# Side-chain replacements in a minibinder against a PqqD family protein

The target was a PqqD family protein from Bacteroidota.

Target sequence: MRLKEQFSIRNIGGEYMMVSQSGSGLDYTRVVTLNHTAAFLVESVIQKDFTEEDLIDLLVEKYDVARDVAAKDVQALVGTLLKEGLVEKQE

Starting binder sequence: SLTEKKFREVERLILKVFKRLKAIARRKGNVGEDTEGFNIFNIDLDDPEVRRLVGIIFPLMDEWFSLEKMLN

Predicted starting complex, target first:
Amino acid sequence: MRLKEQFSIRNIGGEYMMVSQSGSGLDYTRVVTLNHTAAFLVESVIQKDFTEEDLIDLLVEKYDVARDVAAKDVQALVGTLLKEGLVEKQE
Amino acid sequence: SLTEKKFREVERLILKVFKRLKAIARRKGNVGEDTEGFNIFNIDLDDPEVRRLVGIIFPLMDEWFSLEKMLN
Repeated sequence: MRLKEQFSIRNIGGEYMMVSQSGSGLDYTRVVTLNHTAAFLVESVIQKDFTEEDLIDLLVEKYDVARDVAAKDVQALVGTLLKEGLVEKQE
Repeated sequence: SLTEKKFREVERLILKVFKRLKAIARRKGNVGEDTEGFNIFNIDLDDPEVRRLVGIIFPLMDEWFSLEKMLN
């Protein structure tokens, strides 16, 4: 899967905001903020193809958490990304 | 530096306006599902106060980006 190119993350004074750009500028009909963990994962895979396994590996390495805990968190995060239309599946 | 002071002031203003936008969205129930690591705020552009705040924050975000490029 891959983050849609129209979305970018901006860290504005410690607030991680995901913003959408259309052809004429920013689209503020919906604002998504991320906590530090979600922002770390999204920034690590921006403009890259990634899998749930890639995200799990990043969490385990960064936060020294049990892999089964990381897998549950990643499932929830990926579920949100898909539900909110923030990612697209890749072949 | 003067540029760094401006950058911090612009950040402060963005956060202040965004805090108000978040508060309005929460009071009106214009929030998406709260899930692990994400907070989703639906912006009601039919609300005149929301439109006013959006009109303030857009130029500030443009200025923030310009200042970030200068400092980077």

All structures and binding effects described here came from computation rather than measurement.

## The second strand and the first helix

The first candidate carried F38M, and predicted affinity increased. On the binder's second strand, phenylalanine had rested in a largely hydrophobic patch formed by target V32, L34, L77, T80 and L81. Methionine touched the same residues, so its flexible chain may simply have fitted them more comfortably than a rigid ring. This design became the baseline for the next comparison.

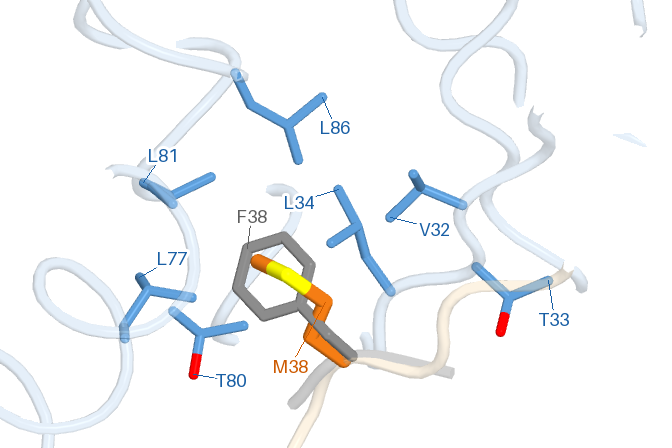
F38M, with the old side chain in gray, the new one in orange and target residues, including V32, L34, L77, T80 and L81, in blue. Throughout, dashed lines are the polar contacts of just the one model drawn; the discussion ignores those that don't recur across predictions.

With E11L, in the binder's first helix, predicted affinity decreased. Leucine still lay against target I12 and G13, but could not reproduce glutamate's hydrogen bond to the G13 backbone. A wholly nonpolar side chain may have been a poor neighbor for that polar backbone. The baseline kept E11.

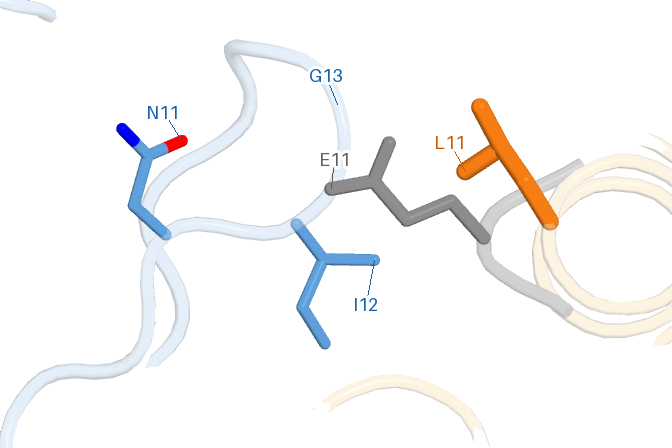
E11L beside target N11, I12 and G13.

## The paired strand and its surroundings

The next candidate combined N39S/I43F/F58S, which increased predicted affinity. Binder positions 39 and 43 kept their backbone hydrogen bonds to target T33 and T29, respectively. In the loop after the strand, F43 touched target T29 and V31 but gave up isoleucine's contact with Y28, while S58 in the second helix still met that tyrosine. Binder L45 also reached target T29, and binder F65 reached target L26. No single replacement could be credited, and all three entered the baseline.

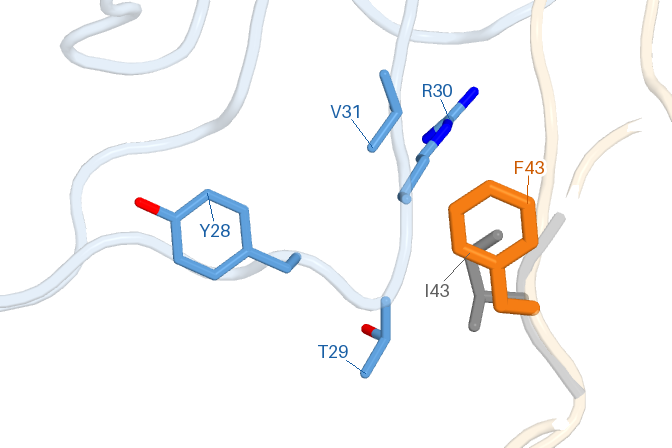
I43F near target Y28, T29, R30 and V31.

S39Q left predicted affinity essentially unchanged. Like asparagine and serine before it, glutamine bonded to target T33 through its backbone. Strands pair through main-chain atoms, which probably explained the tolerance for different side chains here. S39 stayed.

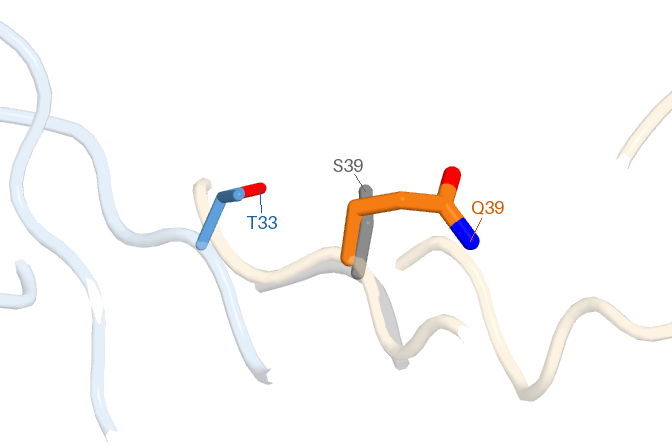
S39Q opposite target T33.

For L15V/F41K/W64Y, predicted affinity decreased sharply. In the first helix, V15 touched target I12 instead of G13 and E15. On the strand, K41 preserved the backbone bond to target V31 but lost the ring's contact with T33. In the second helix, Y64 met target I12 but no longer R10. Packing had changed at several sites at once, so the cost could not be assigned to one, and the set was discarded.

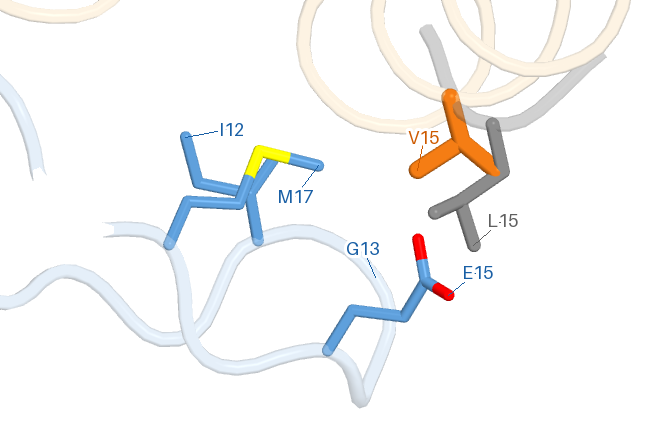
L15V near target I12, G13, E15 and M17.

T35G, on the binder's first strand, decreased predicted affinity. Threonine had only grazed target T80, and glycine made no lasting contact. Nearby, binder E33 lost its salt bridge to target K83 and its backbone hydrogen bond to target E84. Glycine allows a backbone many more conformations, so it may have loosened this strand. The baseline retained T35.

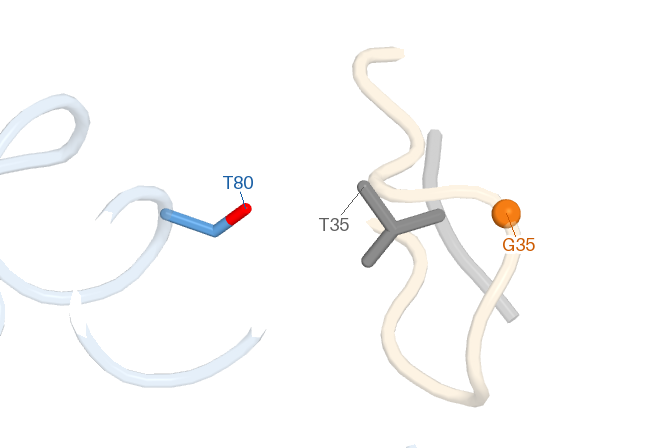
T35G next to target T80.

## The first helix and the loops flanking the second strand

Predicted affinity held about level with E11T. Threonine stayed against target I12 but lost glutamate's contact and hydrogen bond with G13, while binder W64 picked up target N11. That bond was therefore unlikely to explain the leucine result by itself. Taken together, the variants suggested that a polar side chain suited this position, with or without the bond. E11 remained.

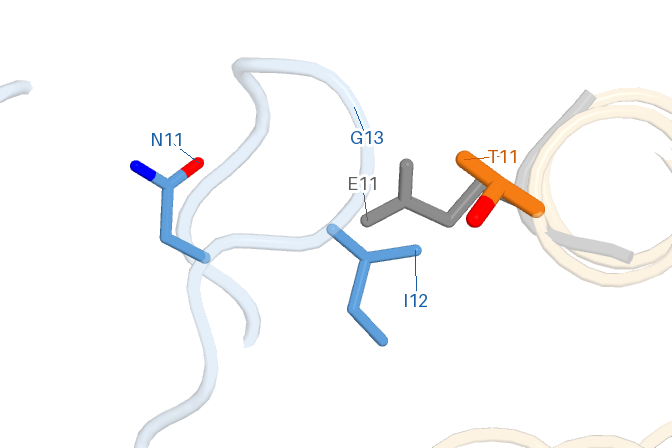
E11T alongside target N11, I12 and G13.

The loop replacement F43E brought a decrease in predicted affinity. Glutamate maintained the backbone bond and contact with target T29, but lost V31. Binder F18 and F41 also came away from target T33. Isoleucine and phenylalanine had both covered V31, and a charged carboxylate was plausibly a poor partner for its nonpolar surface. F43 was kept.

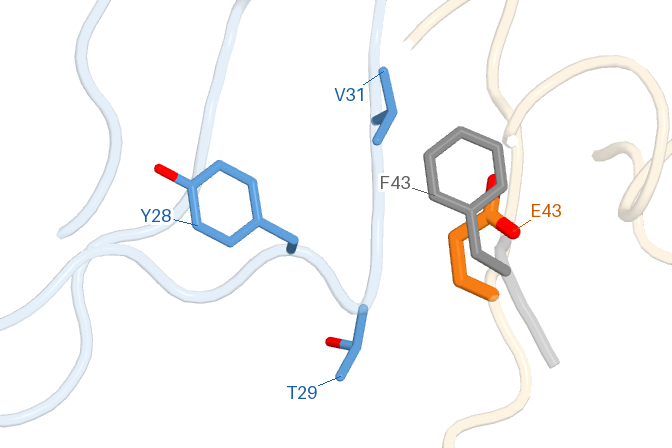
F43E with target Y28, T29 and V31.

When L15S/G37F/F43Y was tried, predicted affinity decreased steeply. S15 only brushed target I12 and G13, whereas leucine had nestled against G13 and E15. F37 kept the backbone bond to target N35 and added contacts with D73 and A76, and Y43 had the same partners as phenylalanine. Lost packing at position 15 or strain from replacing a loop glycine could have been responsible, though neither was tested alone. The added contacts did not compensate, and the baseline stood.

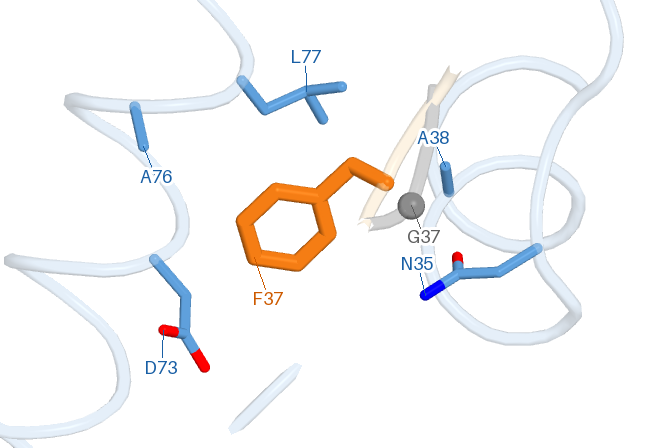
G37F among target N35, A38, D73, A76 and L77.

## The helix faces and the two strands

M61I, in the binder's second helix, made little difference to predicted affinity. Methionine had spanned target I12 and Y28, while the shorter, branched isoleucine reached only Y28. The I12 contact seemed dispensable in this baseline, but the replacement offered no advantage and was not adopted.

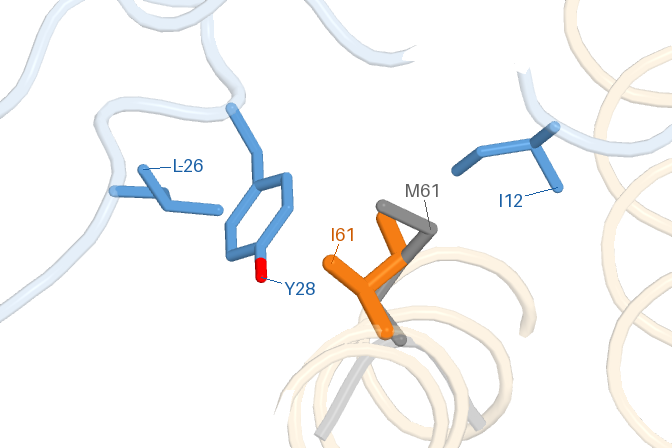
M61I near target I12, L26 and Y28.

The candidate with L15K/E33G/D34E showed no appreciable change in predicted affinity. K15 leaned on target I12 and G13 and hydrogen-bonded to the G13 backbone, illustrating how lysine can offer both a hydrocarbon stem and a polar tip. On the first strand, G33 retained only its backbone bond to target E84, and E34 skimmed target T80. Binder F18 lost target E15 and T33, as in several poorer candidates, so that loss alone was no reliable warning. Gains and losses may have cancelled, and none of these replacements was kept.

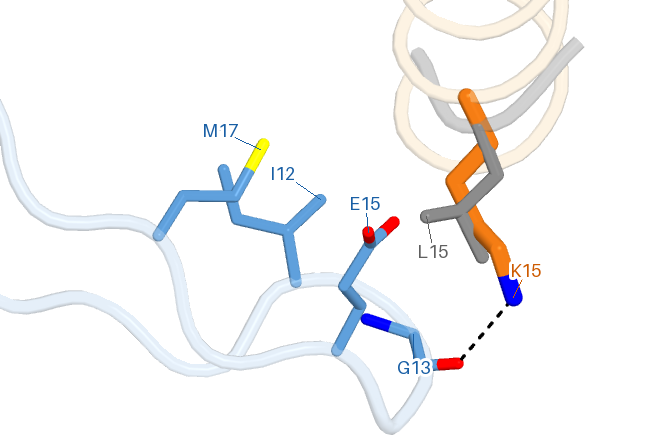
L15K beside target I12, G13, E15 and M17.

F41P produced a large decrease in predicted affinity. Phenylalanine had formed a backbone hydrogen bond with target V31 and rested against T33, but proline made only glancing contact with V31. Proline has no amide hydrogen to donate, and its ring restricts the backbone, so it probably disrupted strand pairing as well as removing the aromatic surface. F41 stayed in the baseline.

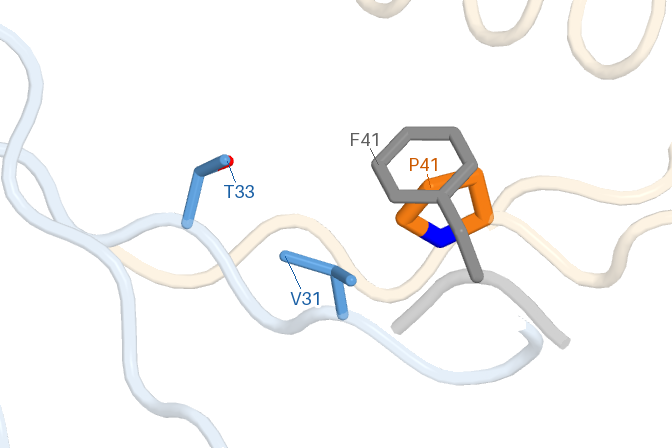
F41P opposite target V31 and T33.

With E33A, predicted affinity increased. Glutamate had touched target T80 and formed a salt bridge with K83, but also sat close to the negative charge of target E84. Alanine kept the backbone bond to E84 and settled against that residue. Relief of repulsion may have outweighed the lost salt bridge. Glycine had also removed the charge, but lacked the methyl group and came with other replacements. A33 joined the baseline.

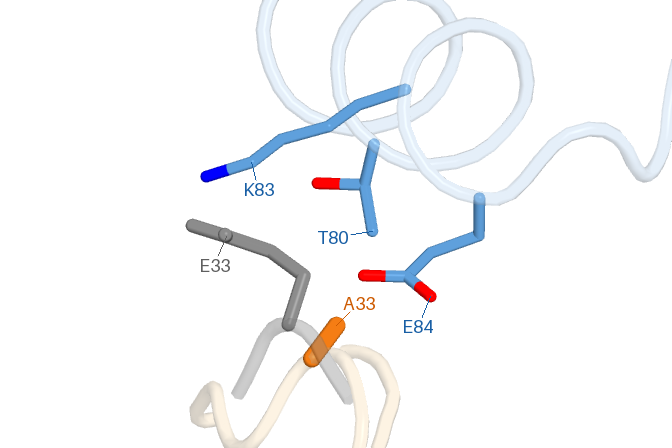
E33A facing target T80, K83 and E84.

## The second helix and target Y28

Predicted affinity increased with I57F. Isoleucine had touched only target Y28, whereas the larger ring reached V31 too. Along the same helix, binder M61 gained target M17, and binder D62 lay against target Y28 and hydrogen-bonded to it. The ring probably filled out the hydrophobic cluster between this helix and the target, and it was carried forward.

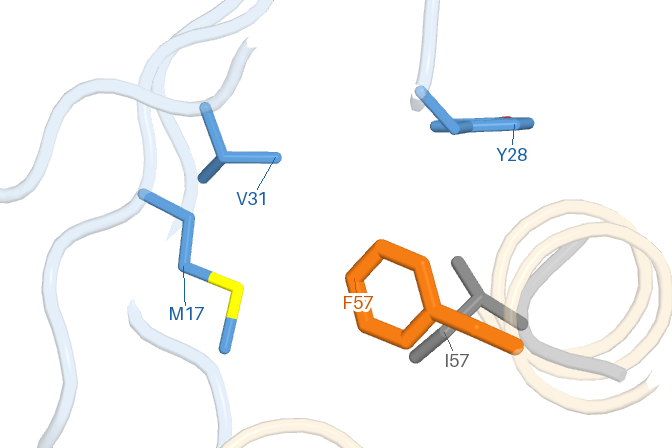
I57F among target M17, Y28 and V31.

V54L/D62L/F65L left predicted affinity roughly where it was. L54 made a new contact with target Y28, but L62 lost aspartate's hydrogen bond and packing there. L65 kept target R10 while losing L26, and binder F57 slipped off target V31. The leucines appeared to redistribute contacts without a net benefit, so the baseline was unchanged.

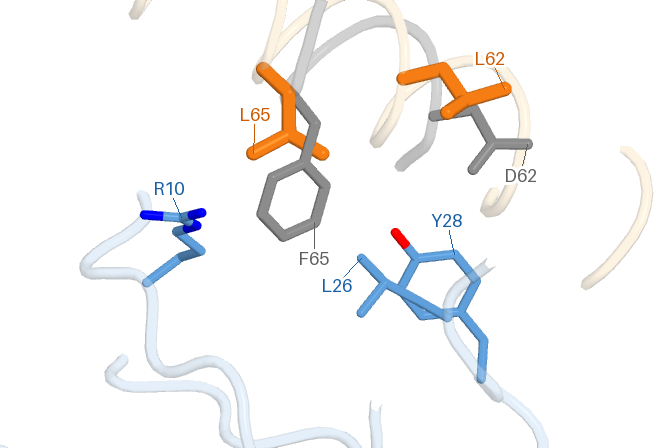
F65L and D62L near target R10, L26 and Y28.

M61I was then tried on the baseline containing A33 and F57, and predicted affinity decreased. Methionine now touched target I12, M17 and Y28, while isoleucine again reached only Y28. Binder F57 and D62 also lost their packing against that tyrosine. A previously neutral replacement had become costly, perhaps because methionine now supported the cluster around F57. M61 was retained.

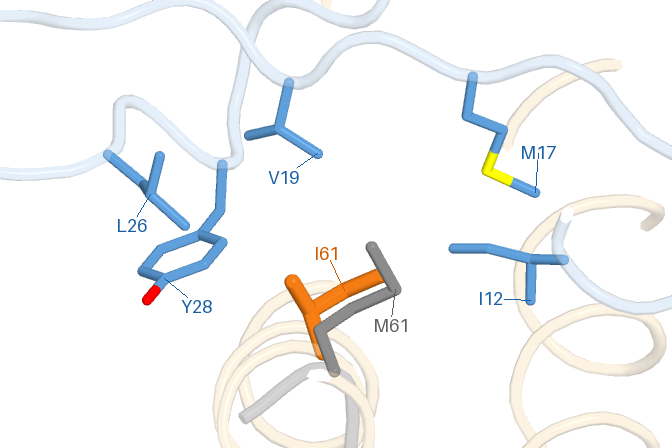
M61I surrounded by target I12, M17, V19, L26 and Y28.

## The whole interface

The best design overall was the I57F candidate, which carried E33A/F38M/N39S/I43F/I57F/F58S. Its predicted affinity was far higher than that of the starting binder.

Final binder sequence: SLTEKKFREVERLILKVFKRLKAIARRKGNVGADTEGMSIFNFDLDDPEVRRLVGIFSPLMDEWFSLEKMLN

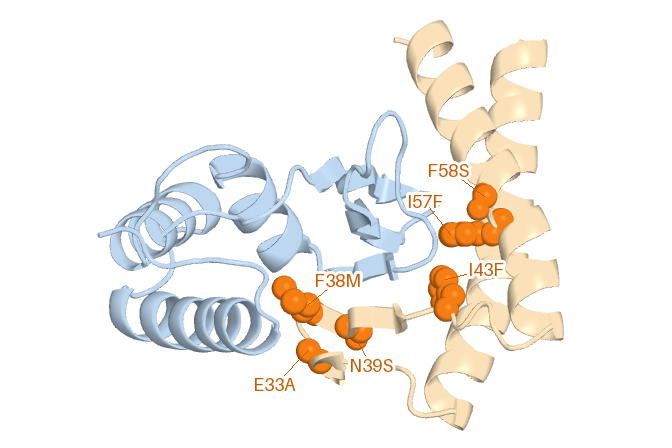
The final complex, with the target in pale blue, the binder in pale orange and side chains that differ from the start as orange spheres.

The predictions favored a binder whose backbone at positions 37, 39, 41 and 43 paired with target N35, T33, V31 and T29. Along that stretch, they favored flexible, hydrophobic methionine at 38 and a nonpolar residue at 43 covering target V31. Position 39 accepted different polar side chains, and the best design kept glycine at 37 and phenylalanine at 41. Beside target E84, small, uncharged alanine was preferred at binder position 33.

On the helices, the predictions favored a polar residue at 11, an aromatic ring at 57 reaching target Y28 and V31, and methionine at 61 spanning target I12, M17 and Y28. A long side chain at 15 also looked useful, though that evidence came only from combined replacements. The choices to avoid were proline at 41, glycine at 35, a negative charge at 43, leucine at 11 and, once the cluster around F57 had formed, isoleucine at 61.